The starting design is a helical minibinder of 79 residues, directed against an EfeO-type cupredoxin-like domain-containing protein from Bdellovibrionota.

Target sequence: MKQFLLATFLTFGLQFAGAKEDLQNISLKVTDKGFEPSEIKVKPGTHVVLKVTRITDDTCATQIQIKEKKIKMKLDKDIEATVDLGIIKKGDIRFACGMDMISGHIVAE

Starting binder sequence: EDFEDIDFEEFKRIYDYFERKFKKGGSIREMERFLRKMERYRERNERKGFLSEEEREEFEEKFRRMERLYERKRRRERQ

Folding the sequences together gives this model.
Amino acid sequence: MKQFLLATFLTFGLQFAGAKEDLQNISLKVTDKGFEPSEIKVKPGTHVVLKVTRITDDTCATQIQIKEKKIKMKLDKDIEATVDLGIIKKGDIRFACGMDMISGHIVAE
Amino acid sequence: EDFEDIDFEEFKRIYDYFERKFKKGGSIREMERFLRKMERYRERNERKGFLSEEEREEFEEKFRRMERLYERKRRRERQ
Repeated sequence: MKQFLLATFLTFGLQFAGAKEDLQNISLKVTDKGFEPSEIKVKPGTHVVLKVTRITDDTCATQIQIKEKKIKMKLDKDIEATVDLGIIKKGDIRFACGMDMISGHIVAE
Repeated sequence: EDFEDIDFEEFKRIYDYFERKFKKGGSIREMERFLRKMERYRERNERKGFLSEEEREEFEEKFRRMERLYERKRRRERQ
């Protein structure tokens, strides 16, 4: 009798793990045309994780940089990089290659 | 704090990409934009001193080379 009540409580606790539904994994590719997509729209308060893959050697974007987050990440060809941006506030977050010749942005509003 | 200071090896990779692109015909406006980005890189080095003397000299050679490429393209488009 003493063990069965504890098991039921733990089961209900697991069912409320839906608090992670605010996390968004967003695919981003570097092609010979730049970042695709170049504009990403999210709601403020979203936890954004970029999954970035460079699929071409014909680009300046061998690195992705996000100044607001102090992120510099090397992009090896055909190897997905994970860039965790955390919670996105209302506003515009720019991402770019190393000399800001090609870029994109995340817009939260 | 500036968007960032890339090291000279990364600068060289980017320069090589754009030199190839502009030799194939890229736009005058894009060449002008790249020249301005190179000027900003030079200015940041003058403030922060992150390039060696040898790297700075190599940068200046590349800058002059890009300027010559730009001028040749401008002359052709005035025809």

Binder residues Phe11, Ile14 and Phe18 of helix 1, with Phe34 of helix 2, cover a largely nonpolar patch formed by target loop residues Cys60, Gly98, Met99 and Met101. Around this patch, binder Tyr17 rests on target residues 58 to 60, binder Lys37 pairs with target Asp100, and the binder's N-terminal loop reaches target Gln65 and Lys67. All structures and binding effects described here are computed, and none has been tested experimentally.

## Candidate 1

Helix 2 of the binder receives phenylalanine in place of Glu30, which only grazes target Met101. Predicted binding is reduced, and the starting sequence remains the working design. The ring settles on Met101 and two salt bridges form elsewhere, but binder Arg33 loses its hydrogen bond to the Met101 backbone, and binder Ile14 and Lys37 lose some packing. The added nonpolar contact apparently does not make up for removing the glutamate.

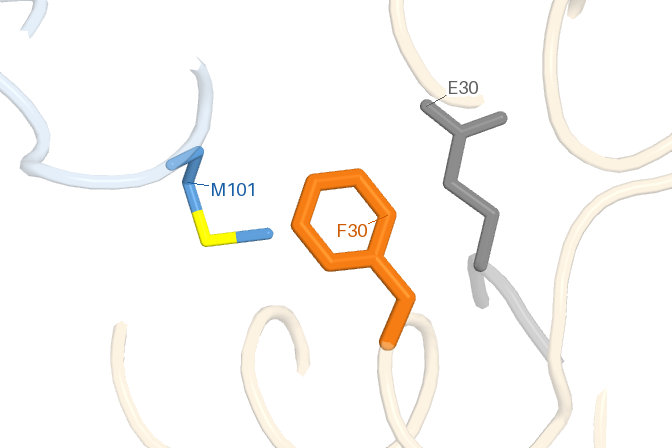
Phenylalanine (orange) in place of binder Glu30 (gray), beside target Met101 (blue). Only one of the repeated predictions is pictured each time, with dashes for its possible hydrogen bonds; the discussion ignores those that don't recur across predictions.

## Candidate 2

A binder loop carries glutamate in place of Ser27, which has no stable contact with the target. This is predicted to boost binding, and Glu27 enters the working design. The glutamate makes no stable contact either, so the contacts leave the gain unexplained.

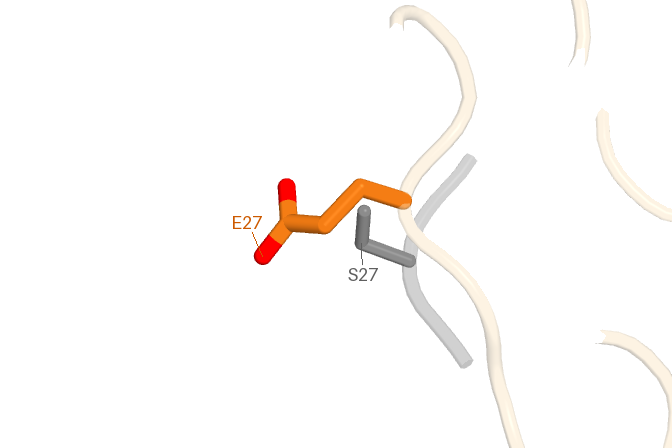
Glutamate in place of binder Ser27, with no target residue near enough to draw.

## Candidate 3

The mutation is asparagine in place of Lys37, a helix 2 residue that lies against target Asp100 and forms a salt bridge with it. By the model, this candidate is less likely to bind, and it is set aside. Asn37 hydrogen bonds to the backbone of target Met99, but a short, neutral amide seems a poor substitute for the charge pair.

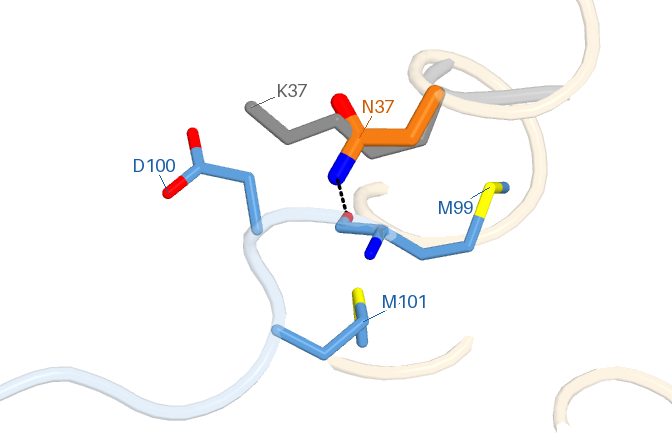
Asparagine in place of binder Lys37, with target Met99, Asp100 and Met101.

## Candidate 4

The binder's N-terminal loop takes isoleucine in place of Phe3, whose ring lies on target Gln65 and Lys67. Predicted binding is essentially unchanged, and Phe3 stays. Isoleucine meets the same two residues, suggesting that an aliphatic side chain serves here about as well as a ring.

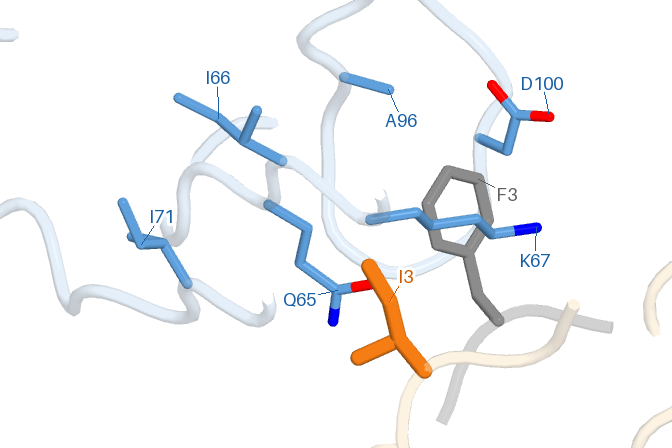
Isoleucine in place of binder Phe3, among target residues including Gln65, Lys67 and Ala96.

## Candidate 5

Helix 2 has glycine in place of Phe34, which contacts target Met99 and Met101. Predicted binding is greatly reduced, and the mutation is not kept. The model cannot place the binder with confidence. Losing the ring probably leaves a gap beside the methionines, and glycine may also weaken the helix.

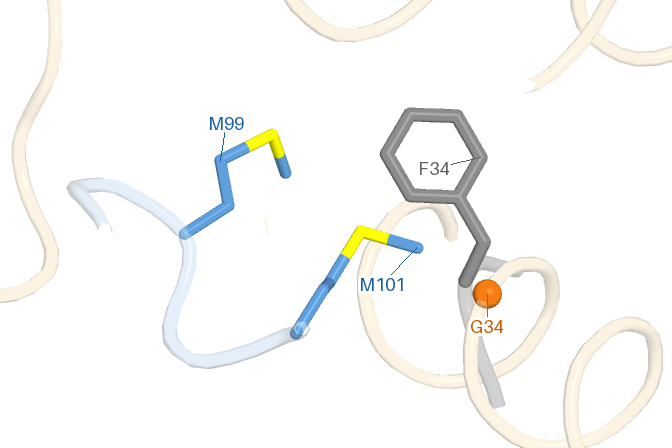
Glycine in place of binder Phe34, with target Met99 and Met101.

## Candidate 6

This candidate puts valine in place of Ile6, a binder loop residue resting on target Gly98 and Met99. The model finds it about as likely to bind as the working design, which keeps Ile6. Valine, one carbon smaller, retains only the Gly98 contact, so reaching Met99 from here appears dispensable.

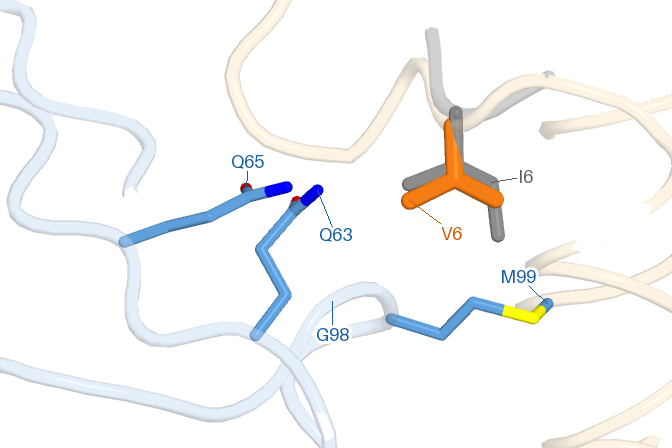
Valine in place of binder Ile6, with target Gln63, Gln65, Gly98 and Met99.

## Candidate 7

Helix 1 receives histidine in place of Phe18, which sits against target Cys60 and Met101. The change is predicted to diminish binding sharply and is discarded. Histidine touches the same pair, so the contacts alone do not explain the loss. Its smaller, more polar ring may be a poorer match for these sulfur-containing side chains.

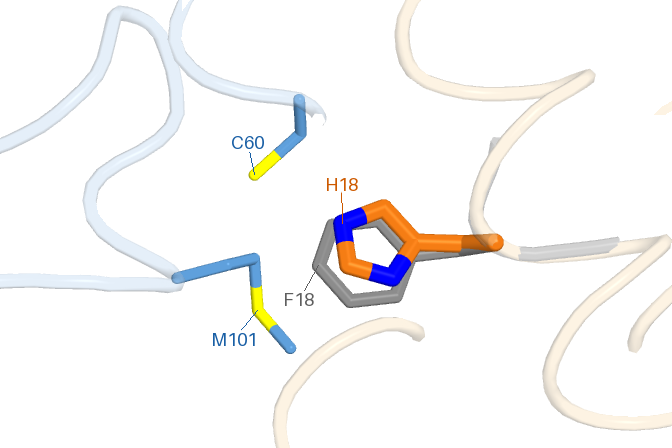
Histidine in place of binder Phe18, with target Cys60 and Met101.

## Candidate 8

Three binder loop mutations come together: serine in place of Glu1, leucine in place of Ile6 and threonine in place of Ser52. Of these positions, only Ile6 steadily engages the target in the working design, at Gly98 and Met99. Predicted binding is much reduced, and none is carried forward.

The binder shifts, with Leu6 on target Met99, Ser1 skimming the surface and Thr52 still free. Binder Phe3 leaves target Gln65 and Lys67, and a backbone hydrogen bond between binder Asp5 and target Lys72 disappears, although helix 1 gains contacts. Displacement of the N-terminal loop may be responsible, but no single mutation can be blamed.

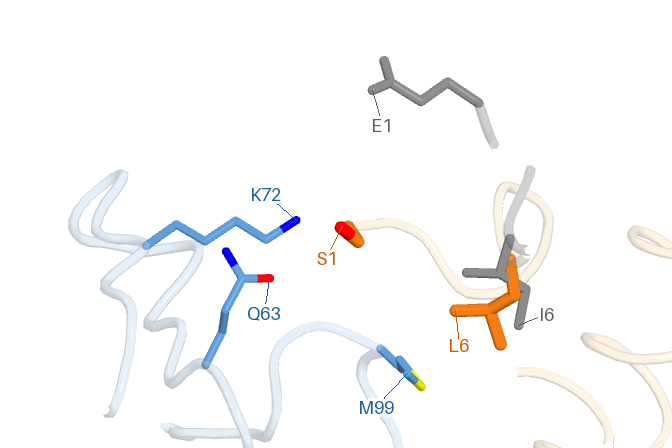
Leucine in place of binder Ile6 and serine in place of Glu1, near target Gln63, Lys72 and Met99, with the old binder laid onto the new pose.

## Candidate 9

The mutation is glycine in place of Phe18, the helix 1 partner of target Cys60 and Met101. By the model, the candidate is far less likely to bind, so Phe18 remains. Gly18 scarcely reaches Met101, and the binder shifts, bringing its Tyr17 onto target Met101 and Ile102 while its N-terminal loop loses several contacts. A large ring at position 18 seems to help hold the pose.

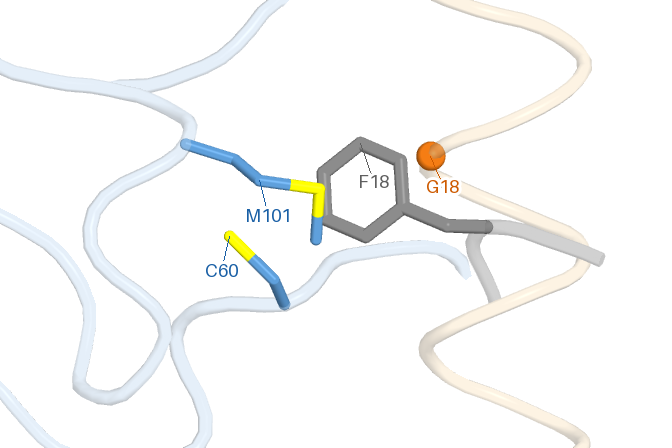
Glycine in place of binder Phe18, with target Cys60 and Met101.

## Candidate 10

The binder carries asparagine in place of Asp2, tyrosine in place of Phe18 and asparagine in place of Lys37. Loop residue Asp2 has no steady partner, Phe18 contacts target Cys60 and Met101, and Lys37 pairs with target Asp100. Together they are predicted to diminish binding greatly, and the working design stands.

Tyr18 keeps both ring contacts, Asn2 remains free, and Asn37 trades the salt bridge for packing and a hydrogen bond at target Met99. Binder Asp5, Ile14 and Tyr17 each lose a contact. Asn37 was unfavorable alone and probably contributes, but the larger loss cannot be apportioned.

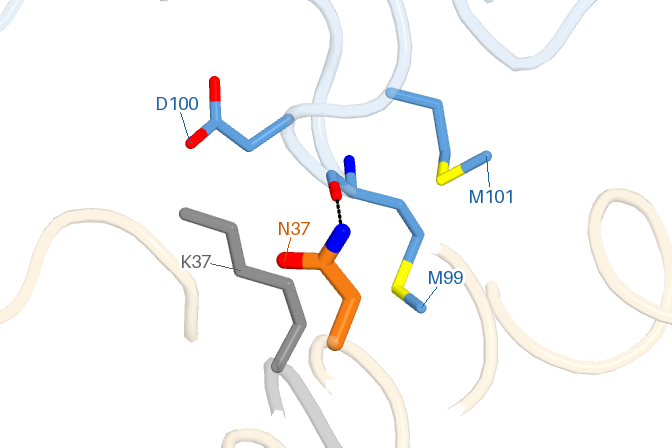
Asparagine in place of binder Lys37, beside target Met99, Asp100 and Met101.

## Candidate 11

Helix 2 takes phenylalanine in place of Met38, which lightly brushes target Met99. Predicted binding is strongly reduced, and Met38 is retained. Phe38 finds no stable target partner, while binder Phe3 moves from target Gln65 and Lys67 to Met99, and binder Ile14 leaves target Gly98. The rigid ring may disturb the interface indirectly, by crowding its neighbors.

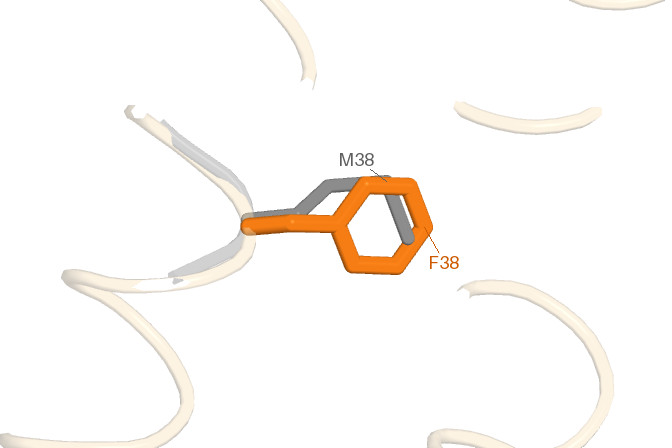
Phenylalanine in place of binder Met38, with the old binder laid onto the new pose and no target residue close enough to draw.

## Candidate 12

This candidate has glutamine in place of Ile14, which extends from helix 1 onto target Cys60, Gly98 and Met99. It is much less likely to bind, by the model, and is dropped. Gln14 still touches Cys60 and Met99 and adds a hydrogen bond to the Cys60 backbone, but loses Gly98. Burying a polar amide probably costs more than that bond returns.

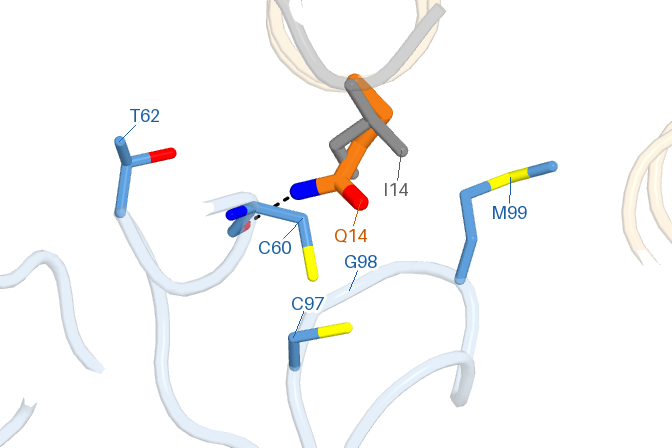
Glutamine in place of binder Ile14, among target residues including Cys60, Gly98 and Met99.

## Candidate 13

The binder mutations are glutamate in place of Asp7 in the N-terminal loop, tyrosine in place of Phe18 in helix 1 and lysine in place of Arg74 in helix 3. Only Phe18 has steady target contacts, with Cys60 and Met101. Predicted binding is improved, and all three join the working design.

Tyr18 preserves those contacts, Glu7 and Lys74 make no lasting ones, and binder Glu10 gains packing against target Gln63. Tyrosine can evidently be accommodated, but it was also present in candidate 10, and the gain cannot be assigned to any one mutation.

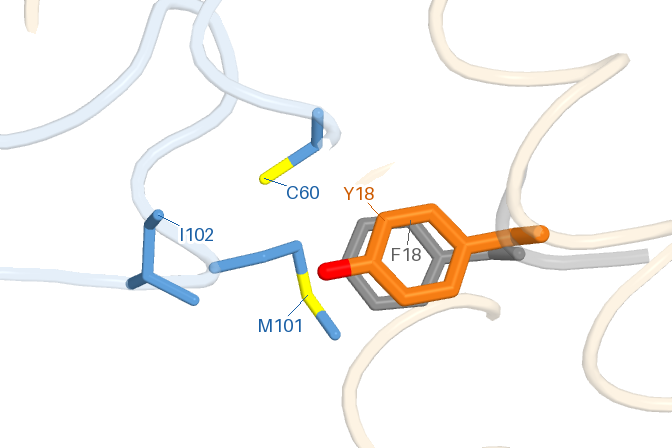
Tyrosine in place of binder Phe18, with target Cys60, Met101 and Ile102.

## Candidate 14

Helix 2 carries valine in place of Phe34, whose ring spans target Met99 and Met101. The model predicts greatly diminished binding, so Phe34 stays. Valine reaches only Met101, while binder Ile6 loses target Met99 and binder Ile14 loses target Cys60. Taken with the glycine result, this suggests that the position needs bulk as well as nonpolar character.

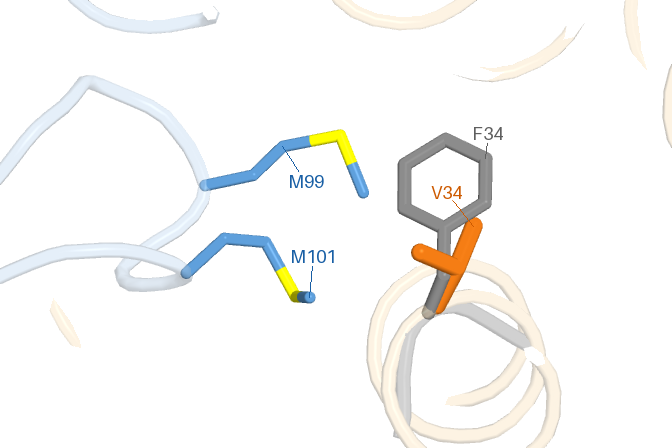
Valine in place of binder Phe34, with target Met99 and Met101.

## Candidate 15

Phenylalanine in place of Glu30 is now applied to the updated working design, where the glutamate still just grazes target Met101. Predicted binding is reduced, and the mutation is left out. This time the ring hardly meets Met101. Binder Tyr17 gains a hydrogen bond to target Asp58, but binder Arg33 again loses its bond to the Met101 backbone, which may add to the cost of removing the glutamate.

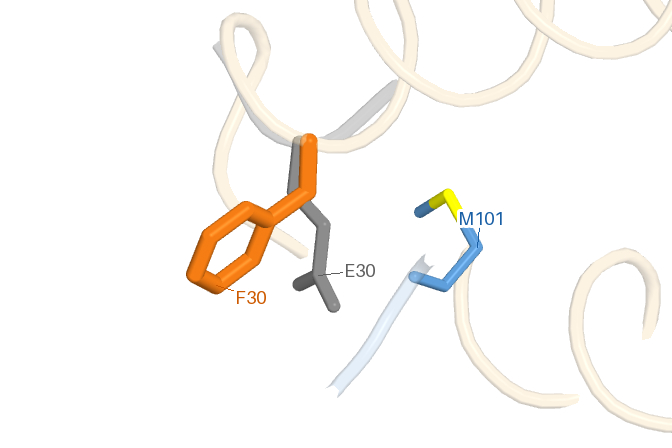
Phenylalanine in place of binder Glu30, near target Met101.

## Candidate 16

The same helix 2 position, at the fringe of target Met101, takes alanine in place of Glu30. By the model, the candidate is less likely to bind, and Glu30 is kept. The contacts are unaltered and offer no explanation. Since both small and large nonpolar replacements fare worse, the glutamate's charge may matter, perhaps within the binder itself.

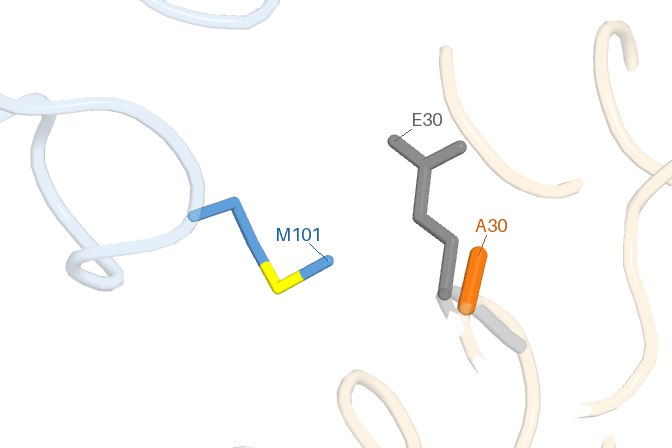
Alanine in place of binder Glu30, near target Met101.

## Candidate 17

Helix 1 has aspartate in place of Tyr17, which lies across target Asp58, Thr59 and Cys60. This is predicted to diminish binding severely and is not adopted. No reliable pose emerges. Aspartate removes a broad packing surface and would bring negative charge near target Asp57 and Asp58, either of which could account for the loss.

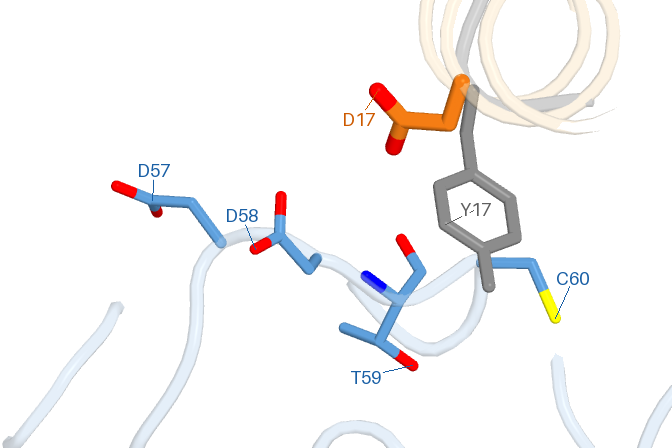
Aspartate in place of binder Tyr17, laid onto the earlier design's pose beside target Asp57, Asp58, Thr59 and Cys60.

## Candidate 18

The binder combines asparagine in place of Asp2, asparagine in place of Lys37 and glutamate in place of Arg47. Asp2 brushes target Lys67, Lys37 pairs with target Asp100, and Arg47 in helix 2 has no stable target partner. Predicted binding is reduced, and the set is discarded.

Asn37 hydrogen bonds to the backbone of target Met99 and Asp100, Asn2 grazes target Lys70, and Glu47 stays free. Binder Glu10 and Arg33 each lose a contact. The missing salt bridge is a plausible cause, shared by every Asn37 candidate, though it is not isolated here.

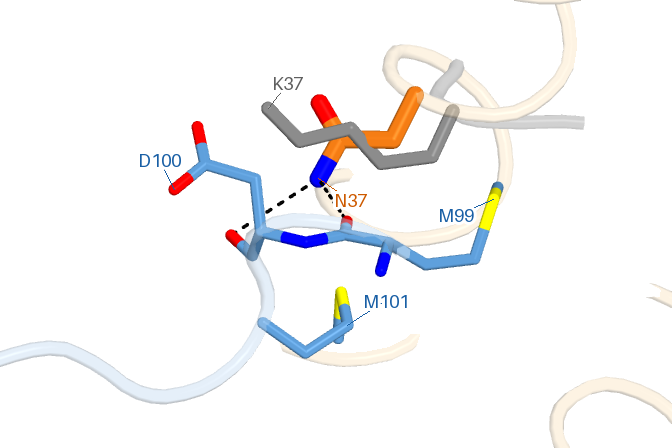
Asparagine in place of binder Lys37, near target Met99, Asp100 and Met101.

## Candidate 19

This candidate has asparagine in place of Asp2, leucine in place of Ile6 and glycine in place of Arg78. Asp2 lightly touches target Lys67, Ile6 rests on target Gly98 and Met99, and Arg78 in helix 3 makes no steady target contact. The model finds it far less likely to bind, and the working design is retained. The complex cannot be modeled confidently, so new contacts are unknown. Leu6 also appeared in candidate 8, which makes it a suspect, but it is never tested alone.

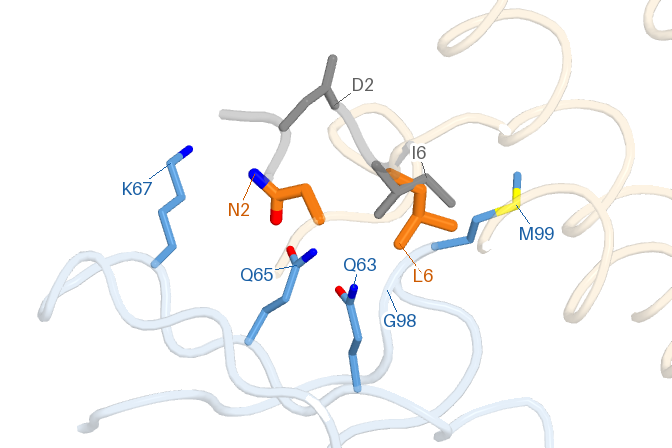
Leucine in place of binder Ile6 and asparagine in place of Asp2, laid onto the earlier design's pose near target residues including Lys67, Gly98 and Met99.

## Final design and target preferences

The best design overall is candidate 13, which carries Glu7, Tyr18, Glu27 and Lys74. Its predicted binding is improved over the start, and its interface is modeled with confidence.

Final binder sequence: EDFEDIEFEEFKRIYDYYERKFKKGGEIREMERFLRKMERYRERNERKGFLSEEEREEFEEKFRRMERLYERKKRRERQ

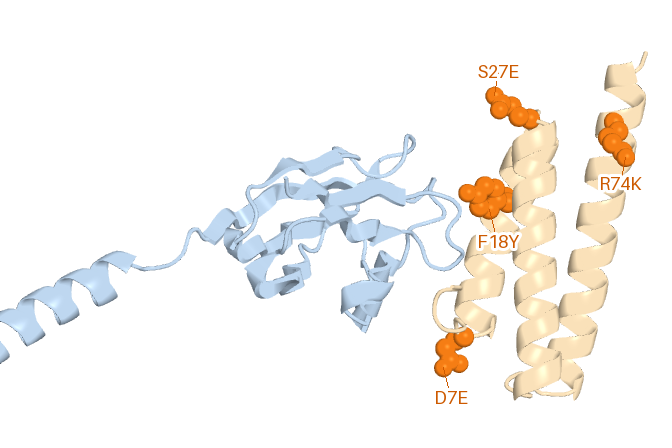
The final complex, with the target in pale blue, the binder in pale orange and side chains that differ from the start as orange spheres.

The predictions favor a binder that covers target Cys60, Gly98, Met99 and Met101 with large, mostly nonpolar side chains: isoleucine at binder position 14, phenylalanine or tyrosine at 18, and phenylalanine at 34. Around this core, they favor tyrosine at 17 against target residues 58 to 60, and lysine at 37 opposite target Asp100. Binder Glu10, Phe11 and Arg33 also contact the target, but are never varied.

The binder's N-terminal loop tolerates isoleucine at 3 or valine at 6, whereas both combinations containing leucine at 6 fare poorly. Glutamate at 27 and 30 and methionine at 38 are preferred over the alternatives tried, despite little or no direct contact. The predictions argue against shrinking the core side chains, introducing glutamine at 14 or histidine at 18, placing aspartate at 17 beside the acidic target loop, and exchanging the salt bridge at 37 for hydrogen bonds to the target backbone.